The target is PsbP C-terminal domain-containing protein, from an unclassified member of Bacillota.

Target sequence: MKRILIGWMAALSALLCACSAQTVWETVDGGCVPAEGGAAYAIRIALPQDAVEEVFAERGARQIYTQPGGGYEITTEILDAAPAAAIVRRLSGFDASALHVYKSGGKDRPVWQFAWYAASDEGGRMYRCKVISDGSYCYALTVSVPEGAGTSYDTMLTEVFSSMELQPV

Starting binder, a 68-residue minibinder: MKELKVKIKGKKYDFDELLELLKETSPQAAAWLERKKDNMNDEVAKDIKAFVPDVLPLSSEDVEAKLE

Predicted complex (target, then binder):
Amino acid sequence: MKRILIGWMAALSALLCACSAQTVWETVDGGCVPAEGGAAYAIRIALPQDAVEEVFAERGARQIYTQPGGGYEITTEILDAAPAAAIVRRLSGFDASALHVYKSGGKDRPVWQFAWYAASDEGGRMYRCKVISDGSYCYALTVSVPEGAGTSYDTMLTEVFSSMELQPV
Amino acid sequence: MKELKVKIKGKKYDFDELLELLKETSPQAAAWLERKKDNMNDEVAKDIKAFVPDVLPLSSEDVEAKLE
């Protein structure tokens, strides 16, 4: 239970303590599901309550969530398995040698984490990605925030990434 | 003029030292930092504090960044 965290919904919940150094964090479930007969797992994440699912990104194995007003963007996607370098290139657009790809997890569930900067039509964005592999599929969580946001999204980033789960389907 | 000071787990880095550290670990992040050299400001320092932990990976509490 997040007794000390106060989210964006704290004002609408009205009754949780606003004098804490942290806001109450309220979340909703997000993620993506594999096609029938495909991957063995769905991705589950905790979304910020102000997240809006993009209607036109309707493939069940890939879901996109945005903050109204041009803030964060959260993507979950399920990919065919490939070597880490290929997954990094596909997700970031950069060779793995240009990034610091942090590898963890065990043999059965390797985990890859990496971060990058890229320009967009609206300016630059900072990206963080976590990939979990089960040997047959890769399960990716990517979150980006606008350049210039500083530490404004640190709590959201921590909560979303720590919430990432693979749920059997 | 004000200069970037970054502290990572208690060790101090100026701009050039941070740039060399990033070149060894993430050339992509180093390229981003290098583009900021001539337009360093408080906003960029905050971005460094937010981004460097993701690149190295570290806890955000392990990194401080400011202009002095």
């Amino acid at each position: 239970m997040k007794r000390i965290l106060i989210g964006w919904m704290a004002a609408l919940s009205a009754l949780l303590c606003a004098c804490s150094a942290q806001t109450v964090w309220e979340t909703v479930d997000g993620g993506c599901v594999p096609a029938e007969g495909g991957a063995a797992y769905a991705i589950r994440i905790a979304l910020p309550q102000d997240a809006v699912e993009e209607v036109f990104a309707e493939r069940g194995a890939r879901q996109i969530y945005t903050q109204p007003g041009g803030g964060y963007e959260i993507t979950t996607e399920i990919l065919d398995a490939a070597p880490a370098a290929a997954i990094v290139r596909r997700l970031s657009g950069f060779d793995a040698s240009a990034l610091h790809v942090y590898k963890s997890g065990g043999k059965d569930r390797p985990v890859w984490q990496f971060a990058w900067y890229a320009a967009s039509d609206e300016g630059g964005r900072m990206y963080r990605c976590k990939v979990i592999s089960d040997g047959s599929y890769c399960y990716a969580l990517t979150v980006s925030v606008p350049e210039g946001a500083g530490t404004s999204y640190d709590t959201m980033l921590t909560e979303v990434f720590s919430s990432m789960e693979l749920q059997p389907v | 003029m004000k200069e970037l000071k970054v502290k990572i787990k208690g060790k101090k880095y100026d701009f050039d030292e941070l740039l060399e550290l990033l070149k060894e670990t993430s050339p992509q992040a180093a390229a981003w930092l290098e583009r900021k050299k001539d337009n360093m400001n408080d906003e960029v320092a905050k971005d460094i504090k937010a981004f460097v932990p993701d690149v190295l990976p570290l806890s955000s509490e392990d990194v401080e960044a400011k202009l002095e």

All the structures here are computed models, and every change in binding is a model's prediction, not something observed in an experiment.

The first mutant is T25S + D47S. Binder Thr25, on helix 1, sits only loosely near target Leu99 and His100. Binder Asp47, on helix 3, does more: it lies against target Glu147 and Gly148, and its side chain hydrogen-bonds to the backbone of Gly148 and Gly150, even though its negative charge is close to that of Glu147. This double mutant is expected to be a much weaker binder than the parent sequence. The model no longer settles on a placement it trusts, so there are no new contacts to read. Serine is shorter than aspartate and uncharged, so it may not replace those hydrogen bonds, but the two mutations are not separated here.

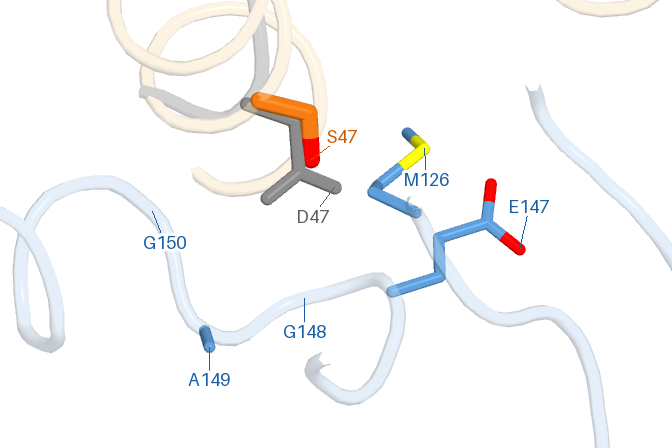
D47S laid onto the earlier design's pose, with the old side chain in gray, the new one in orange and target residues Met126, Glu147, Gly148, Ala149 and Gly150 in blue. In every panel, a dashed line is a polar contact in that particular model; a bond that most other predictions lack is treated as absent in the text.

Next, from the same parent sequence, comes F51N + P57K. Phe51 is on the binder's helix 3 and presses against target Ala115, Trp116 and Met126. Pro57, in the loop after that helix, rests on target Tyr102. Predicted binding is much weaker, and again the model gives no reliable pose. A likely contributor is the swap of a large aromatic ring for a small polar side chain beside Trp116 and Met126, though P57K could share the blame.

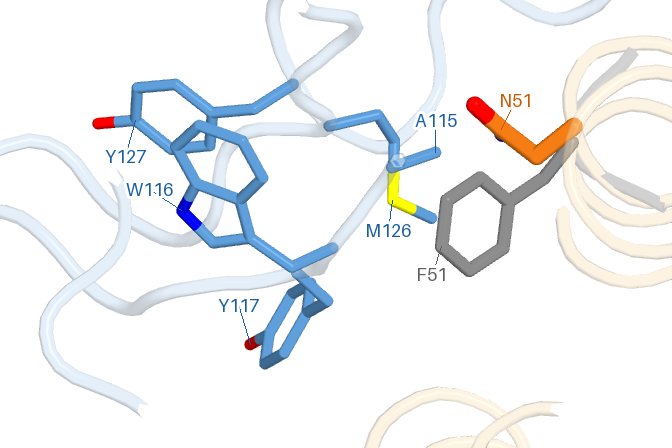
F51N laid onto the earlier design's pose, near target residues Ala115, Trp116, Tyr117, Met126 and Tyr127.

The third mutant, A50L + F51Q, changes two neighbors on helix 3. Ala50 is a small residue lying against target Gly150 and Thr151, while Phe51 has the aromatic and greasy contacts just described. The parent sequence stays in place, because this mutant is expected to bind far less well. No trustworthy pose comes out of it. Glutamine is polar where phenylalanine was greasy, and leucine is bulkier than alanine; either change could hurt, and the pair cannot say which does.

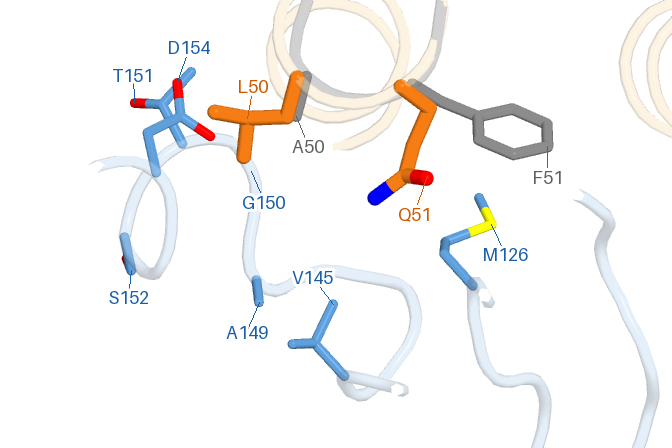
A50L and F51Q laid onto the earlier design's pose, with target residues Met126, Val145, Ala149, Gly150, Thr151, Ser152 and Asp154.

K46L is a single mutation. Lys46, also on the binder's helix 3, has only light contact with target Gly150 and Thr151. Even so, the mutant is expected to be a much weaker binder, and the model loses confidence in where it sits. Lysine's contacts are too slight to explain so large a drop. What can be said is that a charged side chain has become a greasy one at the edge of the interface, and that the model tolerates this badly.

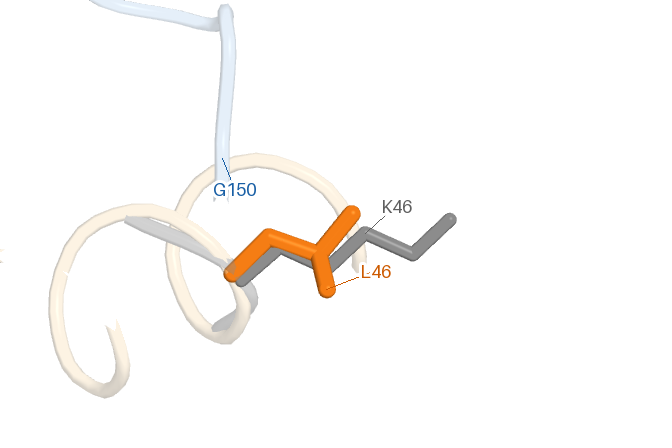
K46L laid onto the earlier design's pose, near target Gly150.

E43A + K49N trims two more helix 3 side chains. In the parent sequence, Glu43 lies against target Gly148 and Lys49 against target Thr151. Predicted binding is far weaker with both mutations in place. Ala43 has no steady contact with the target, Asn49 only grazes Thr151, and the hydrogen bond from Val55's backbone to target His100 disappears as well. Both new side chains are shorter, which probably explains the lost reach, but the cost can't be divided between them.

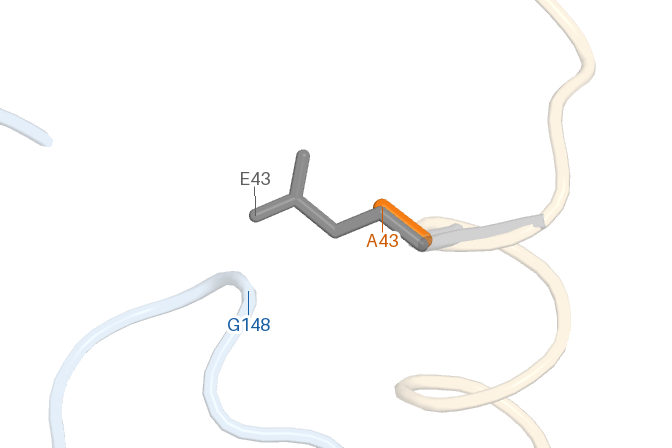
E43A beside target Gly148.

K36M + P57E starts from the same parent sequence. Lys36, on the binder's helix 2, forms a salt bridge with target Glu147, and Pro57 covers target Tyr102. The model expects a much weaker binder here, one that docks in a different pose. Neither Met36 nor Glu57 keeps a steady contact with the target. Methionine has no charge to offer Glu147, so losing the salt bridge is a plausible part of the problem, with P57E as a second suspect.

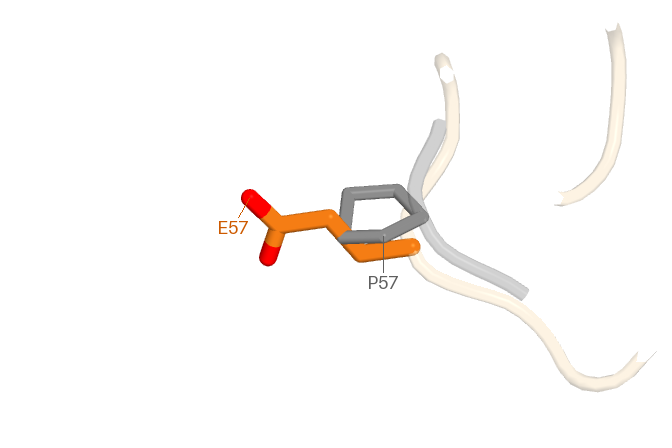
P57E, with the old binder laid onto the new pose; no target residue is close enough to be drawn.

Now D54Y, alone. Asp54 sits near the end of the binder's helix 3, where it packs against target Arg128 and forms a salt bridge with it. This mutant is expected to be a stronger binder, so D54Y is carried forward and the parent sequence now has Tyr54. The salt bridge is gone, but the tyrosine lies over Arg128 and also reaches target Phe161. Nearby, Lys46 gains contact with Gly150 while Ala50 loses it. The broad aromatic ring probably makes up for the missing charge pair by covering more surface.

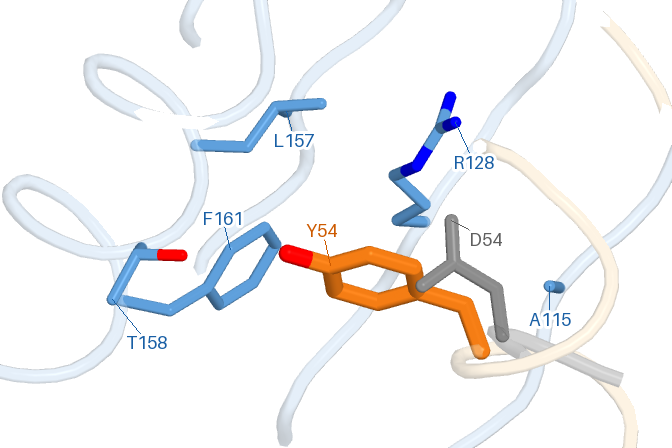
D54Y, with target residues Ala115, Arg128, Leu157, Thr158 and Phe161.

Q28N + F51I is built on that Tyr54 parent. Gln28, on the binder's helix 2, touches target Phe94, Ala98, Leu99, Trp116 and Tyr117; its backbone pairs with that of Ala98, and its side chain hydrogen-bonds to the backbone of Tyr117. Phe51 is against Ala115, Trp116 and Met126. Predicted binding is much weaker, so the parent stays. Asn28 keeps both hydrogen bonds and still touches Phe94, Leu99 and Trp116, whereas Ile51 holds on to Met126 alone. Contacts from Glu43, Lys46 and Tyr54 also fade. Isoleucine is greasy but smaller and not aromatic, which may be why it covers less, though the pair leaves Q28N's share open.

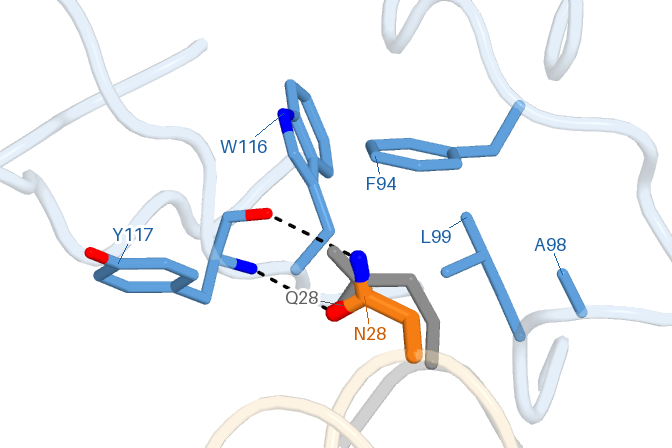
Q28N, with target residues Phe94, Ala98, Leu99, Trp116 and Tyr117.

K12E + Y54D follows. Lys12, on strand 2 of the binder, has no steady contact with the target, and Tyr54 lies on Arg128 and Phe161. This mutant is expected to be a weaker binder than the parent sequence, though not drastically so. Glu12 touches nothing either. Asp54 recovers the salt bridge with Arg128 but gives up Phe161, and Lys46 loses Gly150. Phe51 gains Tyr117, and Ser26 gains a hydrogen bond to the backbone of Ala98. The result agrees with D54Y having helped, since this mutant undoes it, and the smaller aspartate covers less of the target.

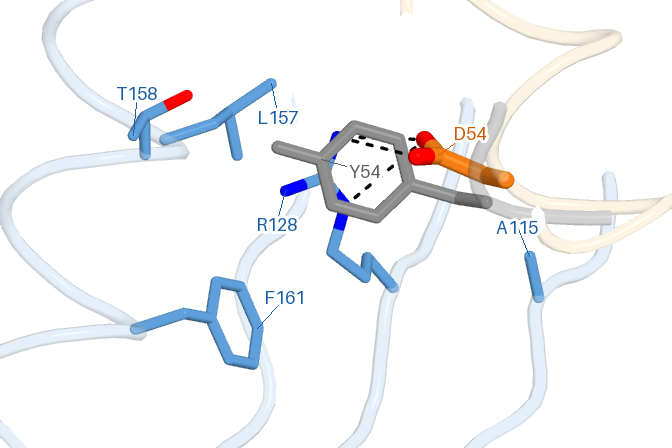
Y54D, with target residues Ala115, Arg128, Leu157, Thr158 and Phe161.

P27L + R35Y alters helix 2 at two points. Pro27 lies against target Ala98, and Arg35 comes only marginally near Tyr117. Predicted binding is about unchanged, and the parent sequence is kept. Leu27's backbone now hydrogen-bonds to that of Ala98, something proline cannot do as a donor because its backbone nitrogen carries no hydrogen. Tyr35 is as marginal as the arginine was. Against that, Gln28 loses its packing on Ala98 and Glu43 its contact with Gly148, so gains and losses may roughly cancel.

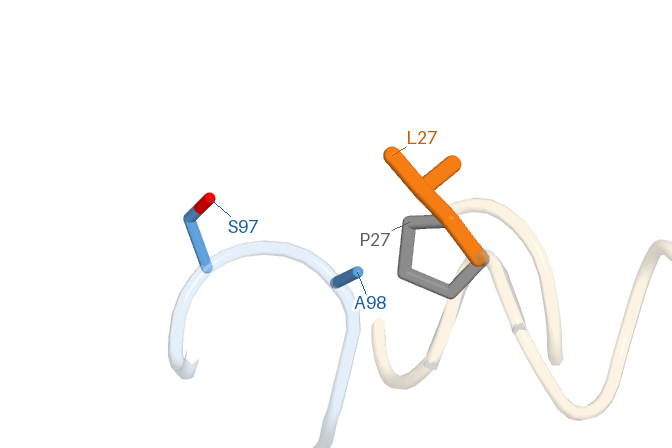
P27L, with target residues Ser97 and Ala98.

Q28N + Y54D combines two mutations already seen in other company. In the parent, Gln28 has its wide set of contacts around Ala98, Leu99, Trp116 and Tyr117, and Tyr54 covers Arg128 and Phe161. The double mutant is expected to be a stronger binder, and both mutations are carried forward. Asn28 keeps the backbone pairing with Ala98, the hydrogen bond to Tyr117's backbone and its packing on Leu99 and Trp116. Asp54 has its salt bridge with Arg128 again, and Phe51 adds Tyr117. Because position 54 is back to aspartate, the parent now differs from the starting design only by Q28N, so that mutation accounts for the gain over the start. Perhaps the shorter amide keeps the key hydrogen bonds with less side chain to place.

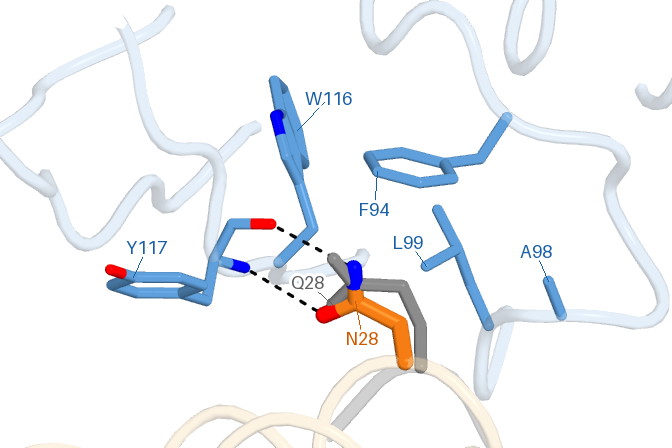
Q28N, with target residues Phe94, Ala98, Leu99, Trp116 and Tyr117.

A50F tests helix 3 again on the new parent. Ala50 lies against target Gly150 and Thr151. Predicted binding is much weaker, despite a long list of new contacts: Phe50 reaches Met126, Arg128, Val145 and Leu157, Lys49 forms a salt bridge with Asp154, and Pro53 touches His100. The binder has shifted to make room, and Asp47 loses its contact with Gly148 and its hydrogen bond to Gly150's backbone. The likely reason is size: a large ring doesn't fit where alanine sat, so the whole pose moves.

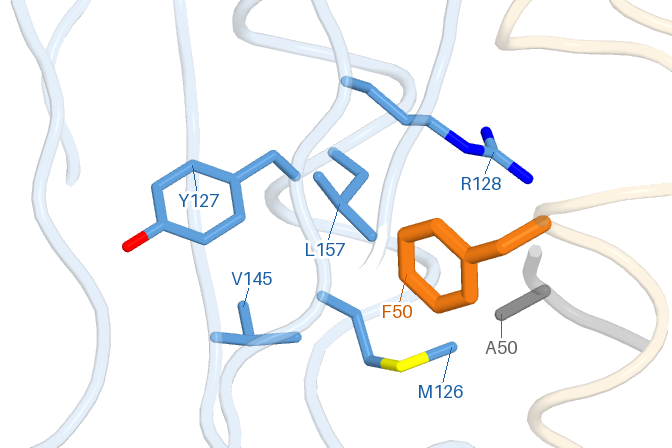
A50F, with the old binder laid onto the new pose and target residues Met126, Tyr127, Arg128, Val145 and Leu157.

E43Q is a single mutation on helix 3, where Glu43 touches target Gly148. The model sees practically no difference in binding, and the parent sequence stays as it was. Gln43 still lies on Gly148 and adds a side-chain hydrogen bond to its backbone. Glutamine is close to glutamate in size but uncharged, which probably explains why it fits so easily. The extra hydrogen bond brings no clear predicted benefit by itself.

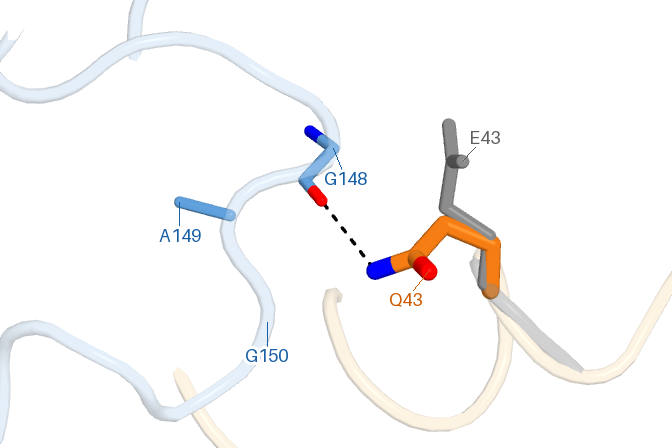
E43Q, with target residues Gly148, Ala149 and Gly150.

E43Q + P53A adds a second helix 3 mutation to that one. Glu43 is on Gly148 as before, and Pro53 has no steady contact with the target. This mutant is expected to be a stronger binder than the parent sequence, and both mutations are kept. Gln43 makes the same hydrogen bond to Gly148, Ala53 touches nothing, and Thr25 gains His100 while Lys46 gains Gly150. As E43Q alone changes little, P53A appears to matter, at least alongside it. Its direct contacts don't explain this; alanine generally suits a helix better than proline, so the effect may come from within the binder.

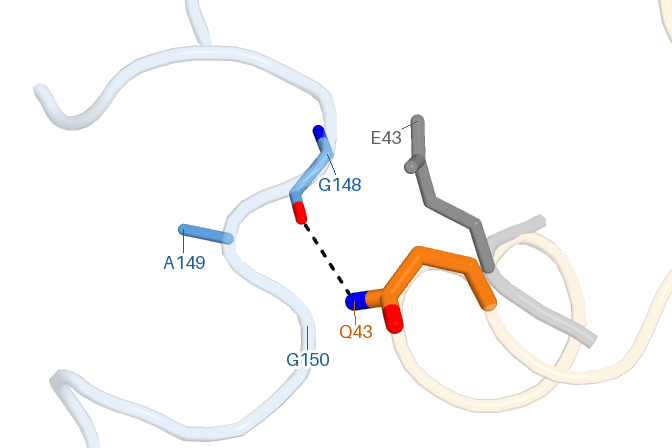
E43Q, with target residues Gly148, Ala149 and Gly150.

Q43K + F51Y works on that parent. Gln43 has its hydrogen bond and packing at Gly148, and Phe51 now spans Ala115, Trp116, Tyr117 and Met126. Predicted binding is weaker. Lys43 stays on Gly148 without the hydrogen bond. Tyr51 gains one to the backbone of Tyr117 but drops Ala115, and contacts from Lys46 to Gly150 and Asp54 to Arg128 are lost. The added hydroxyl puts a polar group into a mostly greasy contact, a possible cost, although Q43K may contribute.

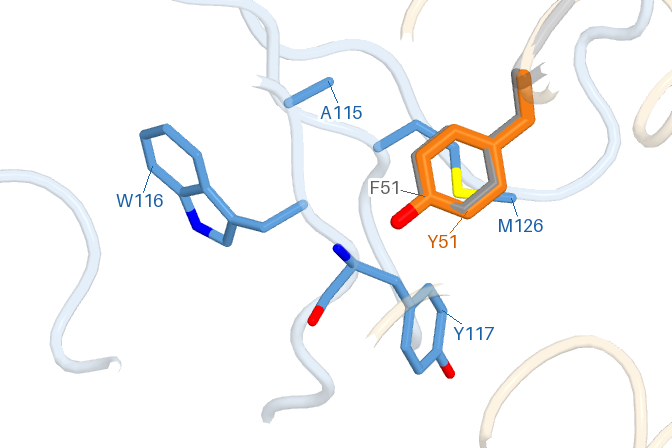
F51Y, with target residues Ala115, Trp116, Tyr117 and Met126.

P27D + D54L touches both helices. Pro27 rests on Ala98, and Asp54 holds its salt bridge with Arg128. The two mutations together leave predicted binding about level, so the parent is unchanged. Asp27 stays on Ala98 and adds a backbone hydrogen bond to it, while Ser26 also hydrogen-bonds to Ala98's backbone. Leu54 still packs on Arg128 without the salt bridge, and Phe51 loses Ala115. The new hydrogen bonds may offset the lost charge pair.

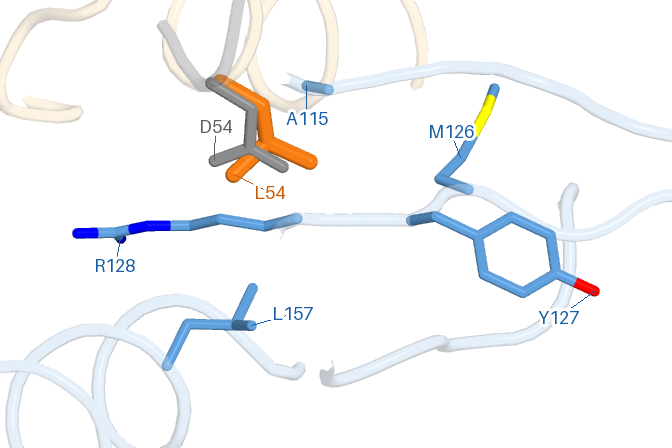
D54L, with target residues Ala115, Met126, Tyr127, Arg128 and Leu157.

The last mutant is S26E + K49I. Ser26, in the loop before helix 2, lies against target Leu99, and Lys49 lies on Thr151. It is expected to be a far weaker binder. Glu26 moves to His100, touching it and hydrogen-bonding to its backbone, and Ile49 still touches Thr151. Meanwhile Phe51 loses Ala115, and the backbone hydrogen bonds from Val55 and Leu56 to His100 break, with Leu56 turning to Tyr102 instead. The larger, charged Glu26 may disturb this area, but the pair doesn't prove it.

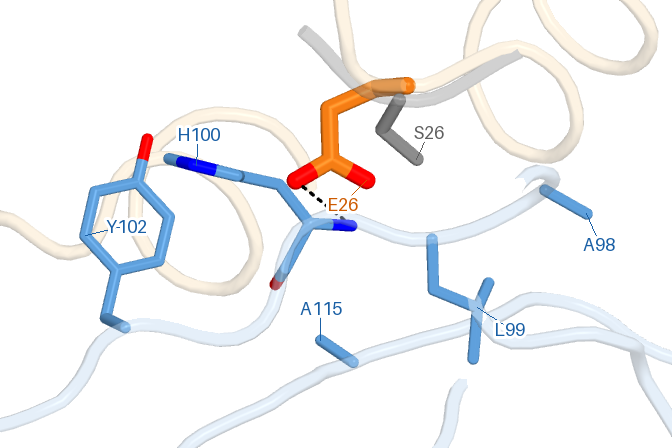
S26E, with target residues Ala98, Leu99, His100, Tyr102 and Ala115.

The best design overall is therefore the parent carrying Q28N, E43Q and P53A, expected to be a far stronger binder than the starting one.

Final binder: MKELKVKIKGKKYDFDELLELLKETSPNAAAWLERKKDNMNDQVAKDIKAFVADVLPLSSEDVEAKLE

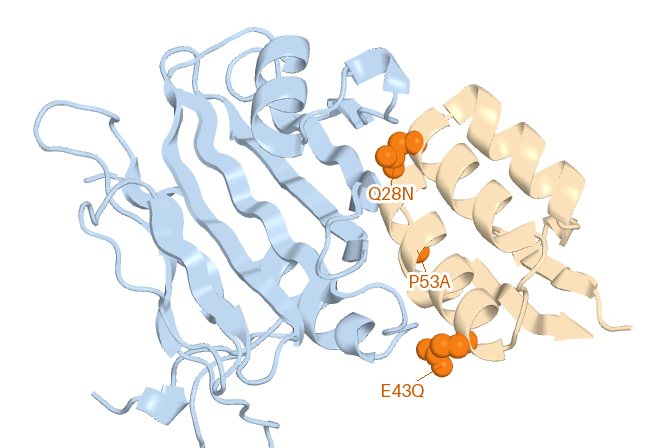
The whole final complex, with the target in pale blue, the binder in pale orange and the side chains that differ from the start as orange spheres.

What do the predictions favor against this target? At the center, they favor phenylalanine at binder position 51, against Ala115, Trp116, Tyr117 and Met126. Asparagine, glutamine, isoleucine and tyrosine all appear in weaker mutants, always with a second mutation, so the pattern is consistent but not isolated. Next to it, position 50 wants to stay small: phenylalanine alone is enough to shift the pose.

On helix 2, asparagine at 28 is a well-supported choice, with its hydrogen bonds at Ala98 and Tyr117. Lys36 is worth keeping opposite Glu147, and position 27 is forgiving. Around the target's Glu147 to Thr151 loop, keep Lys46, since leucine there is costly by itself. Keep Asp47 and Lys49 too, with less certainty, because they were only changed in pairs. Position 43 accepts glutamate or glutamine, side chains that can lie on Gly148; alanine and lysine appear only in weaker pairs.

Position 54 is flexible. Aspartate, tyrosine and leucine all pack on Arg128, and which one looks better depends on the rest of the sequence, so the salt bridge helps hold the site but isn't essential. Pro57 over Tyr102 and the small Ser26 are best left alone, again on paired evidence. Finally, P53A is a reminder that a residue without target contacts can still matter. The main things to avoid are bulk at 50, a greasy side chain at 46 and anything but phenylalanine at 51.